Scientist: The target is an antibiotic biosynthesis monooxygenase from Massilia. Its site centres on a helical surface and a neighbouring loop, and the binder is a nanobody.

The target sequence is: MARNTVRNPSDGVFRIDKFVVPAASLTAFVEQMRQIQAMFERLPGWRQKHLLTQYAGTGEFNVVTMVEWKTAAAMAVAQEIVQQQFTQEGIAPAQVLERLGVRSDRGFYIAA

The starting nanobody is: EVQLVESGGGLVQPGGSLRLSCAASGRTGIPIFAAWYRQAPGKGRELVAGIFERGMTYYADSVKGRFTISRDNAKNTLYLQMNSLRPEDTAVYYCAALYPDPEDDIETGSGAKKYWGQGTLVTVSS

Predicted starting complex, target first:
Amino acid sequence: MARNTVRNPSDGVFRIDKFVVPAASLTAFVEQMRQIQAMFERLPGWRQKHLLTQYAGTGEFNVVTMVEWKTAAAMAVAQEIVQQQFTQEGIAPAQVLERLGVRSDRGFYIAA
Amino acid sequence: EVQLVESGGGLVQPGGSLRLSCAASGRTGIPIFAAWYRQAPGKGRELVAGIFERGMTYYADSVKGRFTISRDNAKNTLYLQMNSLRPEDTAVYYCAALYPDPEDDIETGSGAKKYWGQGTLVTVSS
């Protein structure tokens, strides 16, 4: 198997959302996050995705989502399309977070 | 600089067809994403159909099966074939295209710039 050892070190971007999800809301919230990631999965430009729940440790965030995108432009287009899908389905994500009592922290990252 | 010019709008009866064109000038190459948006009176702008650099397409639920987006890369032109038109399709239709822009990458985080056409009116009415 041939390996390409030359790569652009800054060509991927990561969106990482961290959540504090009340126990009573956890199942509903995780299902909503799965549906959102499934929408992104159908669009070009993502490289990997994870939906993670905390199994141990003292950190305050018990749910984390991550999507790595090939470029910031690919991420922006995908976010616009998913946002329009929310509107067409009558989903207001901020209202969902409020209704479920979820606190969130959104970040965008590149490899160091 | 990039200019997008739409054409092909007009008045058409329900059930009719129109083909919109959007000619791009001032730049060559395939955009990252090219799309048609529409804005009905008193409403927000809605993404109708889009086509990605490698040919994958997106359609809003309201137009699936009736509208087809395509492009001619040699002519730098984006098309929207609109069939089985309904009164609720009445809107100003805008072309948009997203191109790589390295100057924008550092400050905005997008690495791209979006350009808009001036719009072409489509009226579907008896």
């Amino acid at each position: 198997m041939a390996r390409n050892t030359v790569r652009n070190p800054s060509d991927g971007v990561f969106r990482i959302d961290k959540f504090v999800v009340p126990a009573a809301s956890l199942t509903a919230f995780v299902e909503q996050m799965r549906q959102i990631q499934a929408m992104f999965e159908r669009l070009p430009g993502w490289r990997q995705k994870h939906l993670l729940t905390q199994y141990a440790g003292t950190g305050e965030f018990n749910v984390v989502t991550m999507v790595e995108w090939k470029t910031a432009a690919a991420m922006a287009v995908a976010q616009e399309i998913v946002q329009q899908q929310f509107t067409q389905e009558g989903i207001a994500p901020a209202q969902v977070l409020e209704r479920l009592g979820v606190r969130s922290d959104r970040g965008f990252y590149i490899a160091a | 600089e990039v200019q997008l010019v739409e054409s092909g709008g007009g008045l058409v009866q329900p059930g009719g067809s129109l083909r919109l064109s959007c000619a791009a000038s001032g730049r060559t190459g395939i955009p990252i994403f090219a799309a048609w948006y529409r804005q009905a009176p008193g409403k927000g702008r809605e993404l109708v159909a889009g086509i990605f650099e490698r040919g994958m397409t997106y359609y809003a639920d309201s137009v699936k099966g009736r509208f087809t987006i395509s492009r001619d890369n040699a002519k730098n032109t984006l098309y929207l074939q609109m069939n089985s038109l309904r009164p609720e399709d009445t809107a100003v239709y805008y072309c948009a295209a997203l191109y790589p822009d390295p100057e924008d990458d550092i400050e905005t985080g997008s690495g791209a710039k979006k350009y808009w056409g001036q719009g072409t009116l489509v009226t579907v009415s008896s």

What does the starting interface look like?

Colleague: The binder's F33, F52 and Y58 gather around target V77 and I81, while its M56 rests on target L43 and P44. Target E80 takes a hydrogen bond from Y37 and a salt bridge from K114. Numbering is sequential along each chain, not an antibody scheme. All structures and outcomes here are computed, not measured.

Scientist: What does L98→F, in CDR3, do?

Colleague: Predicted binding is stronger, and this mutant becomes the working design. Leucine only grazes target A73 and V77, whereas the larger ring lies against V77 and E80, probably filling spare room. The pose also shifts: binder I32, L47 and A112 gain packing, Y37 loses some, and D61 and S110 give up hydrogen bonds.

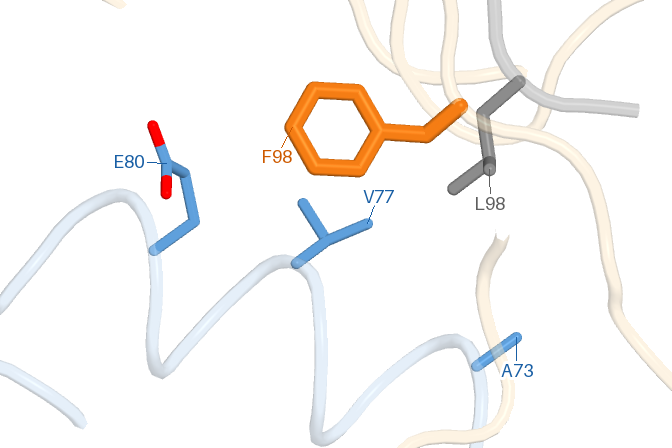
L98→F beside target A73, V77 and E80, with the old side chain gray, the new one orange and target residues blue. Each close-up shows one of several predicted models, with close polar atoms joined by dashes; the text goes by what most predictions agree on, which may be fewer bonds.

Scientist: And F52→R, in CDR2?

Colleague: A large predicted loss. Phenylalanine covers target P44, V77 and I81, but with arginine no reliable pose emerges. A charge probably suits this nonpolar patch poorly.

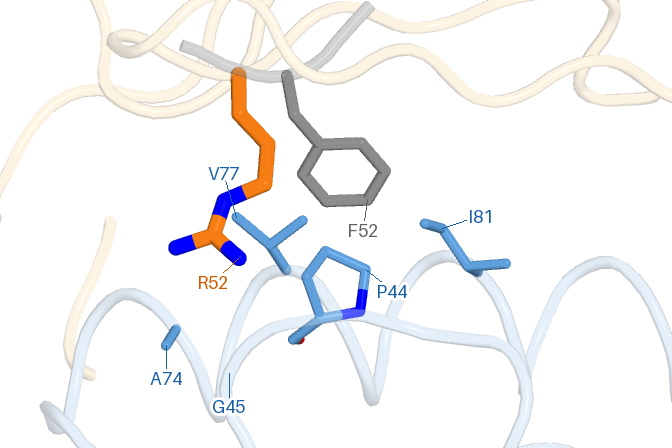
F52→R with target P44, V77 and I81.

Scientist: What about M56→W, in the same loop?

Colleague: Predicted binding is much weaker. Both side chains lean on target P44, so the contacts don't explain the drop.

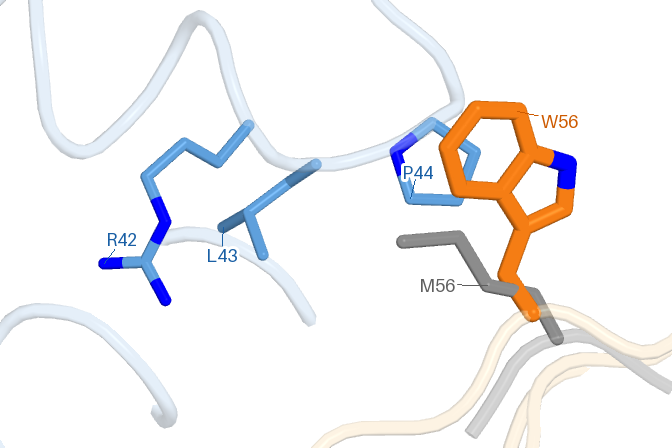
M56→W near target R42, L43 and P44.

Scientist: How do P100→M and D104→R fare together in CDR3?

Colleague: They bring a large predicted loss. Position 100 trades a light touch on target A73 for packing on T71, and position 104 loses its faint contact with target A72. Either the loss of proline's rigidity or the charge reversal could be responsible.

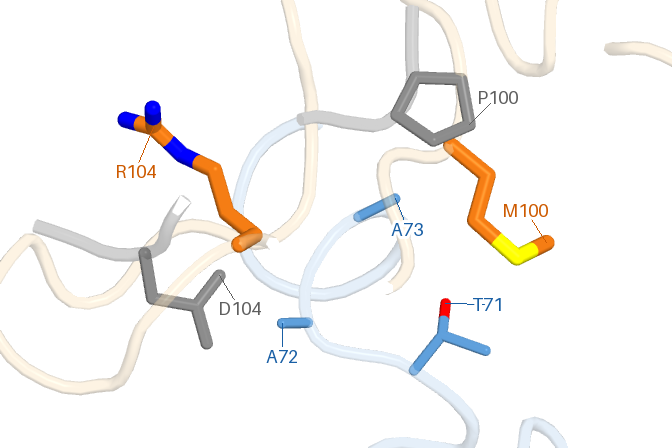
P100→M and D104→R with target T71, A72 and A73.

Scientist: Back at position 98, what does F98→I give?

Colleague: Much weaker predicted binding. Isoleucine merely brushes target A73 and V77, as leucine does, and the ring's packing on V77 and E80 disappears. Binder I32 and L47 lose packing too, despite gains at Y37 and D61. Being hydrophobic seems insufficient here.

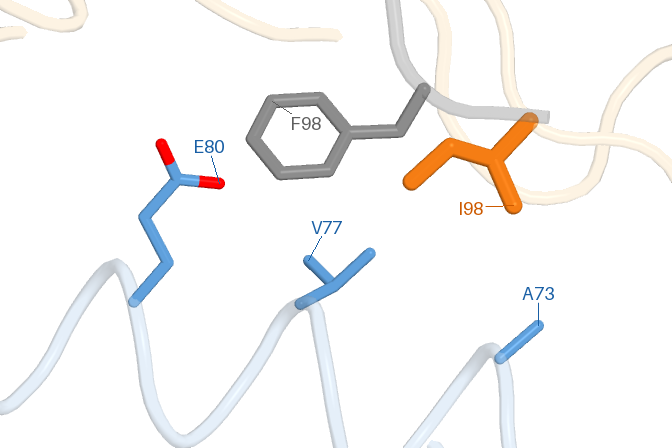
F98→I beside target A73, V77 and E80.

Scientist: And E107→F, further along CDR3?

Colleague: That is a predicted loss. A backbone hydrogen bond linking E107 to target R106 goes, and the ring offers only a glancing contact with target F108 in exchange.

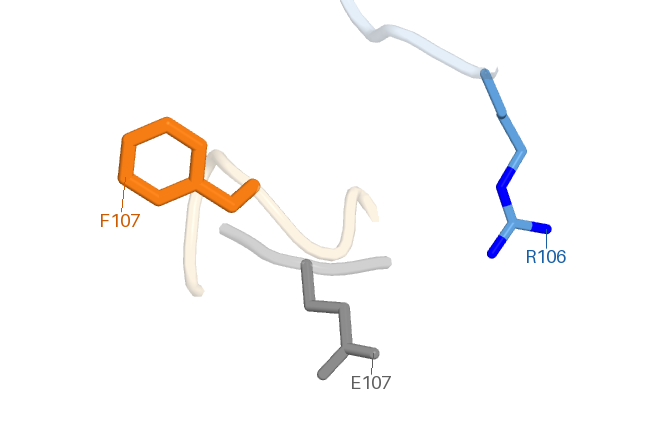
E107→F with target R106.

Scientist: What about the binder's next residue, with T108→F?

Colleague: Predicted binding is weaker. Threonine just reaches the target's own F108, while the new ring finds no steady partner. It apparently adds hydrophobic surface without useful packing.

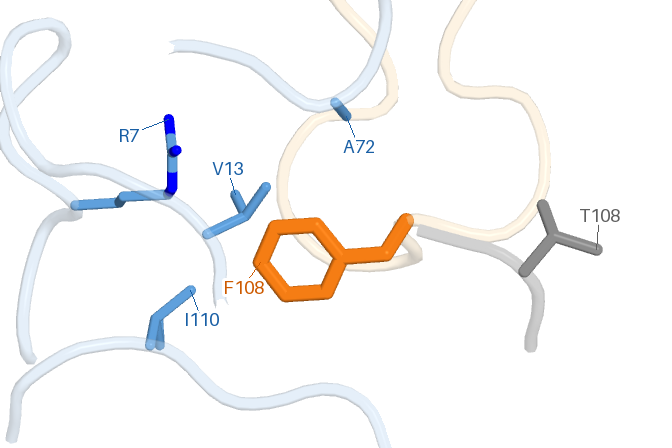
T108→F near target R7, V13, A72 and I110, with the old binder laid onto the new pose.

Scientist: Suppose CDR3 takes both E107→D and G111→R?

Colleague: The mutant shows a predicted loss. Arginine settles against target A72, which glycine hardly meets, but the shorter aspartate loses the hydrogen bond to target R106. Neither edit can be blamed alone.

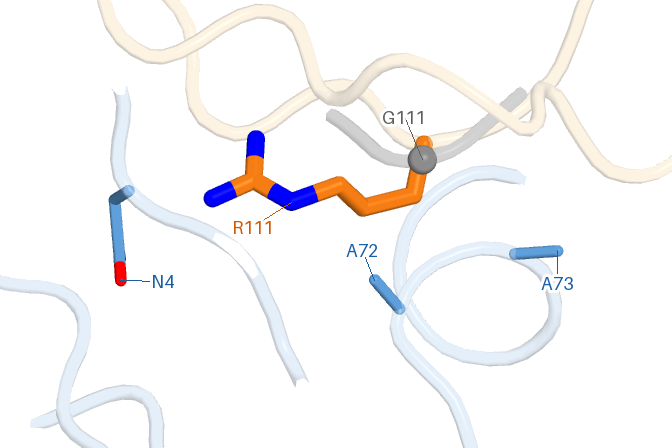
G111→R with target N4, A72 and A73.

Scientist: And I106→L with E107→T, in that same stretch?

Colleague: Predicted binding is about the same, so neither is kept. Leucine meets target V13 and I110, replacing isoleucine's marginal contact with target F108, while threonine loses the bond to target R106. The effects may cancel, or that bond may matter little.

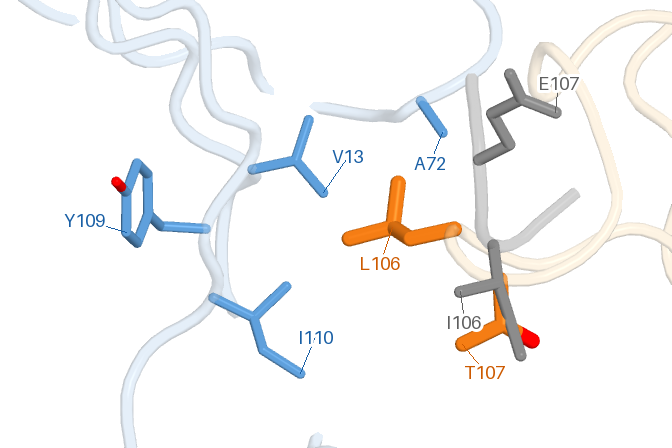
I106→L and E107→T near target V13 and I110, with the old binder laid onto the new pose.

Scientist: What happens with F98→Y?

Colleague: Predicted binding falls sharply. Phenylalanine's fit against target V77 and E80 gives way to an uncertain pose. Tyrosine adds only a hydroxyl, which suggests the spot lacks either room or a polar partner for it.

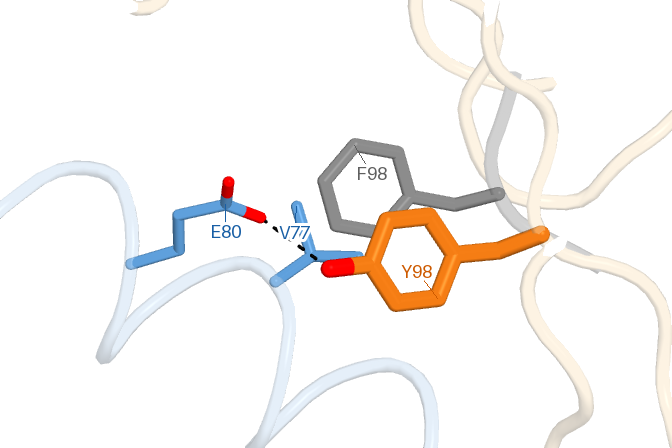
F98→Y with target V77 and E80.

Scientist: How about F52→R in CDR2 combined with G109→N in CDR3?

Colleague: A large predicted loss, with no dependable pose. The working design has F52 on the nonpolar patch and G109 skimming target A72, M75 and F108. The arginine edit does similar harm alone, so this says little about asparagine.

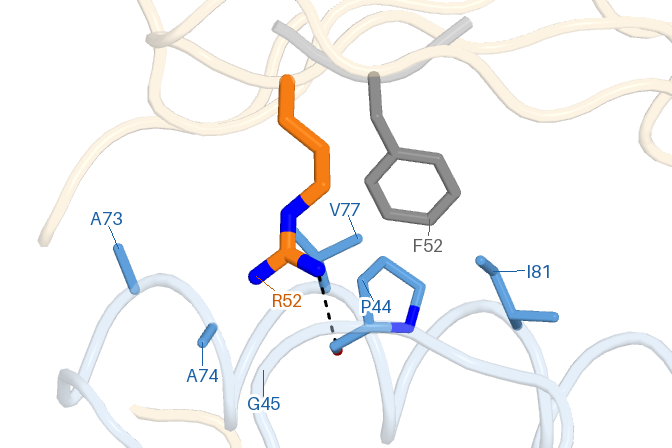
F52→R among target P44, A73, V77 and I81.

Scientist: And M56→Y, in CDR2?

Colleague: Weaker predicted binding. Tyrosine keeps the contact with target P44 and even adds a hydrogen bond to the backbone of target R42. Since tryptophan also loses, flexible methionine may fit here better than a rigid ring.

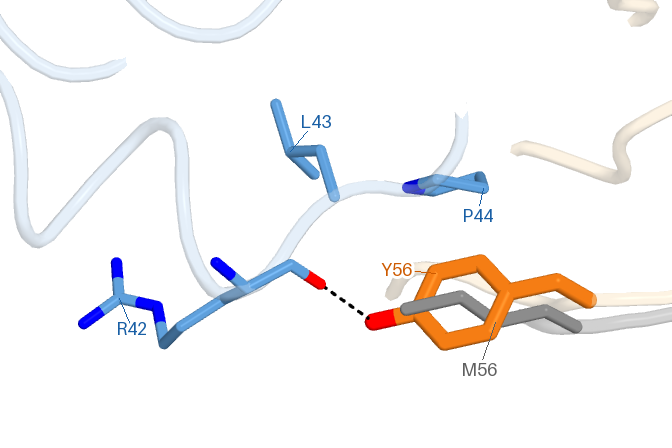
M56→Y beside target R42, L43 and P44.

Scientist: What comes of F33→M in CDR1 plus F52→W in CDR2?

Colleague: Predicted binding is far weaker. Both phenylalanines press on target V77 and I81, and the mutant cannot be placed with confidence. The replacements are still hydrophobic, so shape probably matters, though their effects can't be separated.

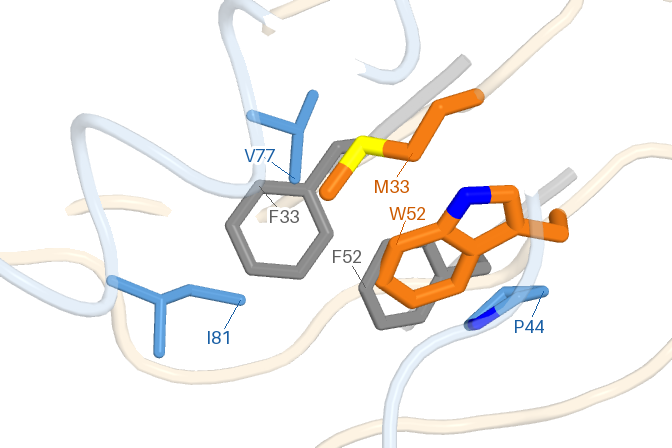
F33→M and F52→W with target P44, V77 and I81.

Scientist: What does D104→V do in CDR3?

Colleague: It gives a predicted gain and joins F98 in the working design. Aspartate scarcely reaches target A72, whereas valine nestles against target V6 and R7 and forms a backbone-to-backbone hydrogen bond with N4. Binder G111 gains a similar bond with target A72. Valine favors extended backbones, which may help the loop lie along the target's N-terminal segment.

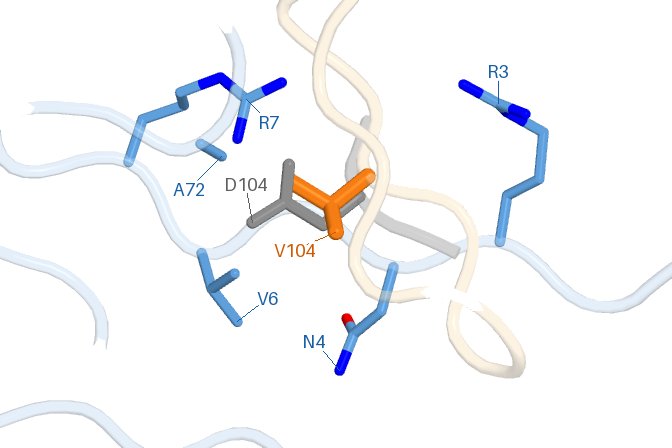
D104→V with target N4, V6, R7 and A72.

Scientist: From there, what about D105→V and G109→L, both in CDR3?

Colleague: Predicted binding is much weaker. Position 105 loses its packing on target M1. Leucine lies against target F108, which glycine only grazes, but the bond between binder G111 and target A72 disappears.

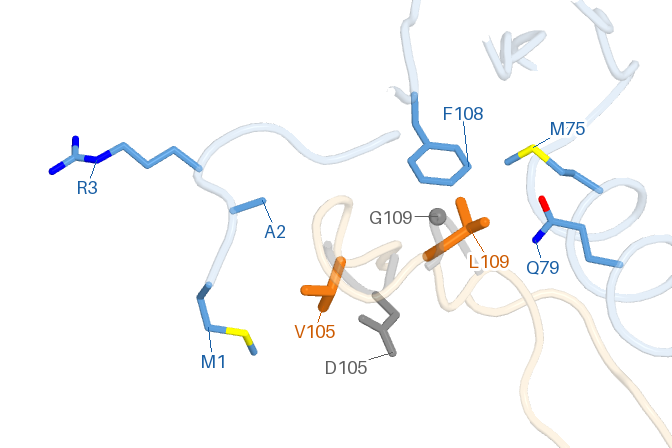
D105→V and G109→L near target M1, M75 and F108.

Scientist: And G109→L alone?

Colleague: A predicted loss, though a smaller one, suggesting that D105→V adds harm in the pair. Leucine again gains contact with target F108 while G111 loses its backbone bond.

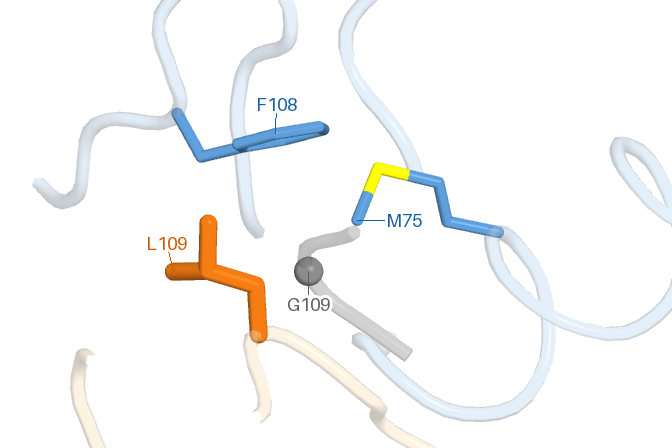
G109→L beside target M75 and F108.

Scientist: How does G109→E compare with the working design?

Colleague: Its predicted binding is weaker. Glutamate makes a salt bridge with target R106 and rests on target F108, yet G111's bond to target A72 goes again. Two very different side chains share that cost, so the loop may need glycine's small size or backbone freedom.

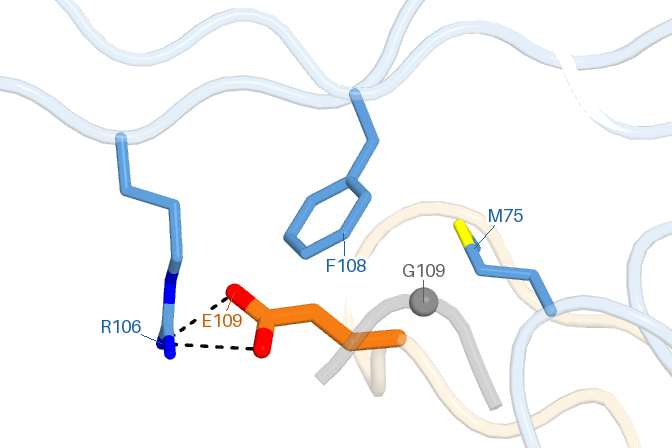
G109→E with target M75, R106 and F108.

Scientist: What about I106→P, also in CDR3?

Colleague: Predicted binding is essentially unchanged, and isoleucine stays. In the working design it now lies along target A2, R3 and N4, with a backbone bond to A2. Proline, which has no amide hydrogen, keeps only the R3 contact, while binder M56 picks up target L43. Those particular contacts near the target's terminus may contribute little.

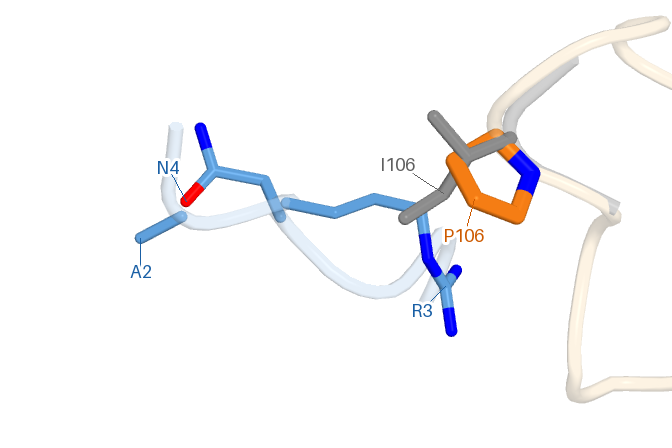
I106→P near target A2, R3 and N4.

Scientist: And the CDR3 pair P102→D and T108→D?

Colleague: Predicted binding is stronger, and both enter the working design. P102 has only slight contact with target T5, whereas D102 bonds backbone to backbone with target N8. D108 turns a faint contact with target Q79 into a backbone hydrogen bond. Binder D101 and E103 also gain hydrogen bonds, to target N8 and T5 respectively. Removing proline may free the loop to follow that segment, but neither edit is tested alone.

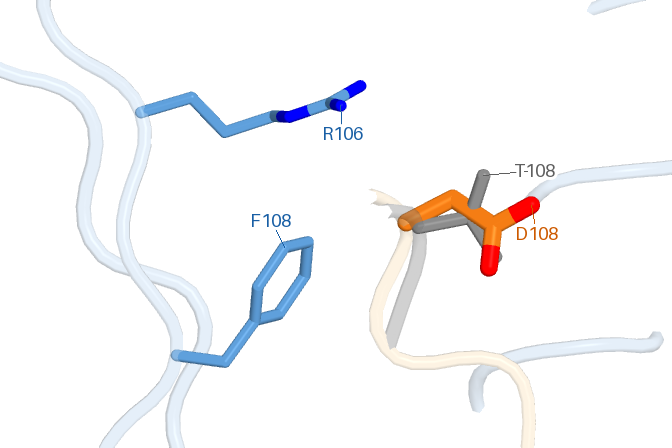
T108→D with target R106 and F108.

Scientist: Which design ranks best overall?

Colleague: That mutant, carrying L98→F, P102→D, D104→V and T108→D. Its predicted binding is far stronger than the start's, and its interface is modelled with confidence.

Its sequence is: EVQLVESGGGLVQPGGSLRLSCAASGRTGIPIFAAWYRQAPGKGRELVAGIFERGMTYYADSVKGRFTISRDNAKNTLYLQMNSLRPEDTAVYYCAAFYPDDEVDIEDGSGAKKYWGQGTLVTVSS

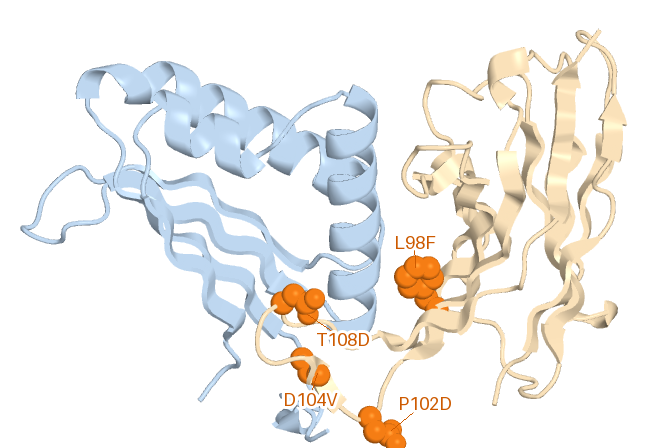
The final complex, with the target pale blue, the binder pale orange and side chains that differ from the start as orange spheres.

Scientist: So what does this target want from a binder?

Colleague: The predictions favor a closely fitted nonpolar core over target P44, V77 and I81, with phenylalanine at binder positions 33, 52 and 98 and methionine at 56. Beside it, binder Y37 and K114 give target E80 polar partners, though no edit tests them.

They also favor a CDR3 that pairs its backbone with target N4, V6 and N8. That goes with valine at binder position 104 and aspartates together at 102 and 108. Glycine at 109 appears to preserve G111's bond to target A72, and D105 seems worth keeping, while position 106 is more tolerant.

The predictions argue against arginine at binder position 52, large rings at 56, isoleucine or tyrosine at 98, phenylalanine at 107 or 108, and leucine or glutamate at 109. An extra hydrogen bond or salt bridge does not guarantee a predicted gain, particularly when a neighbouring backbone bond is lost.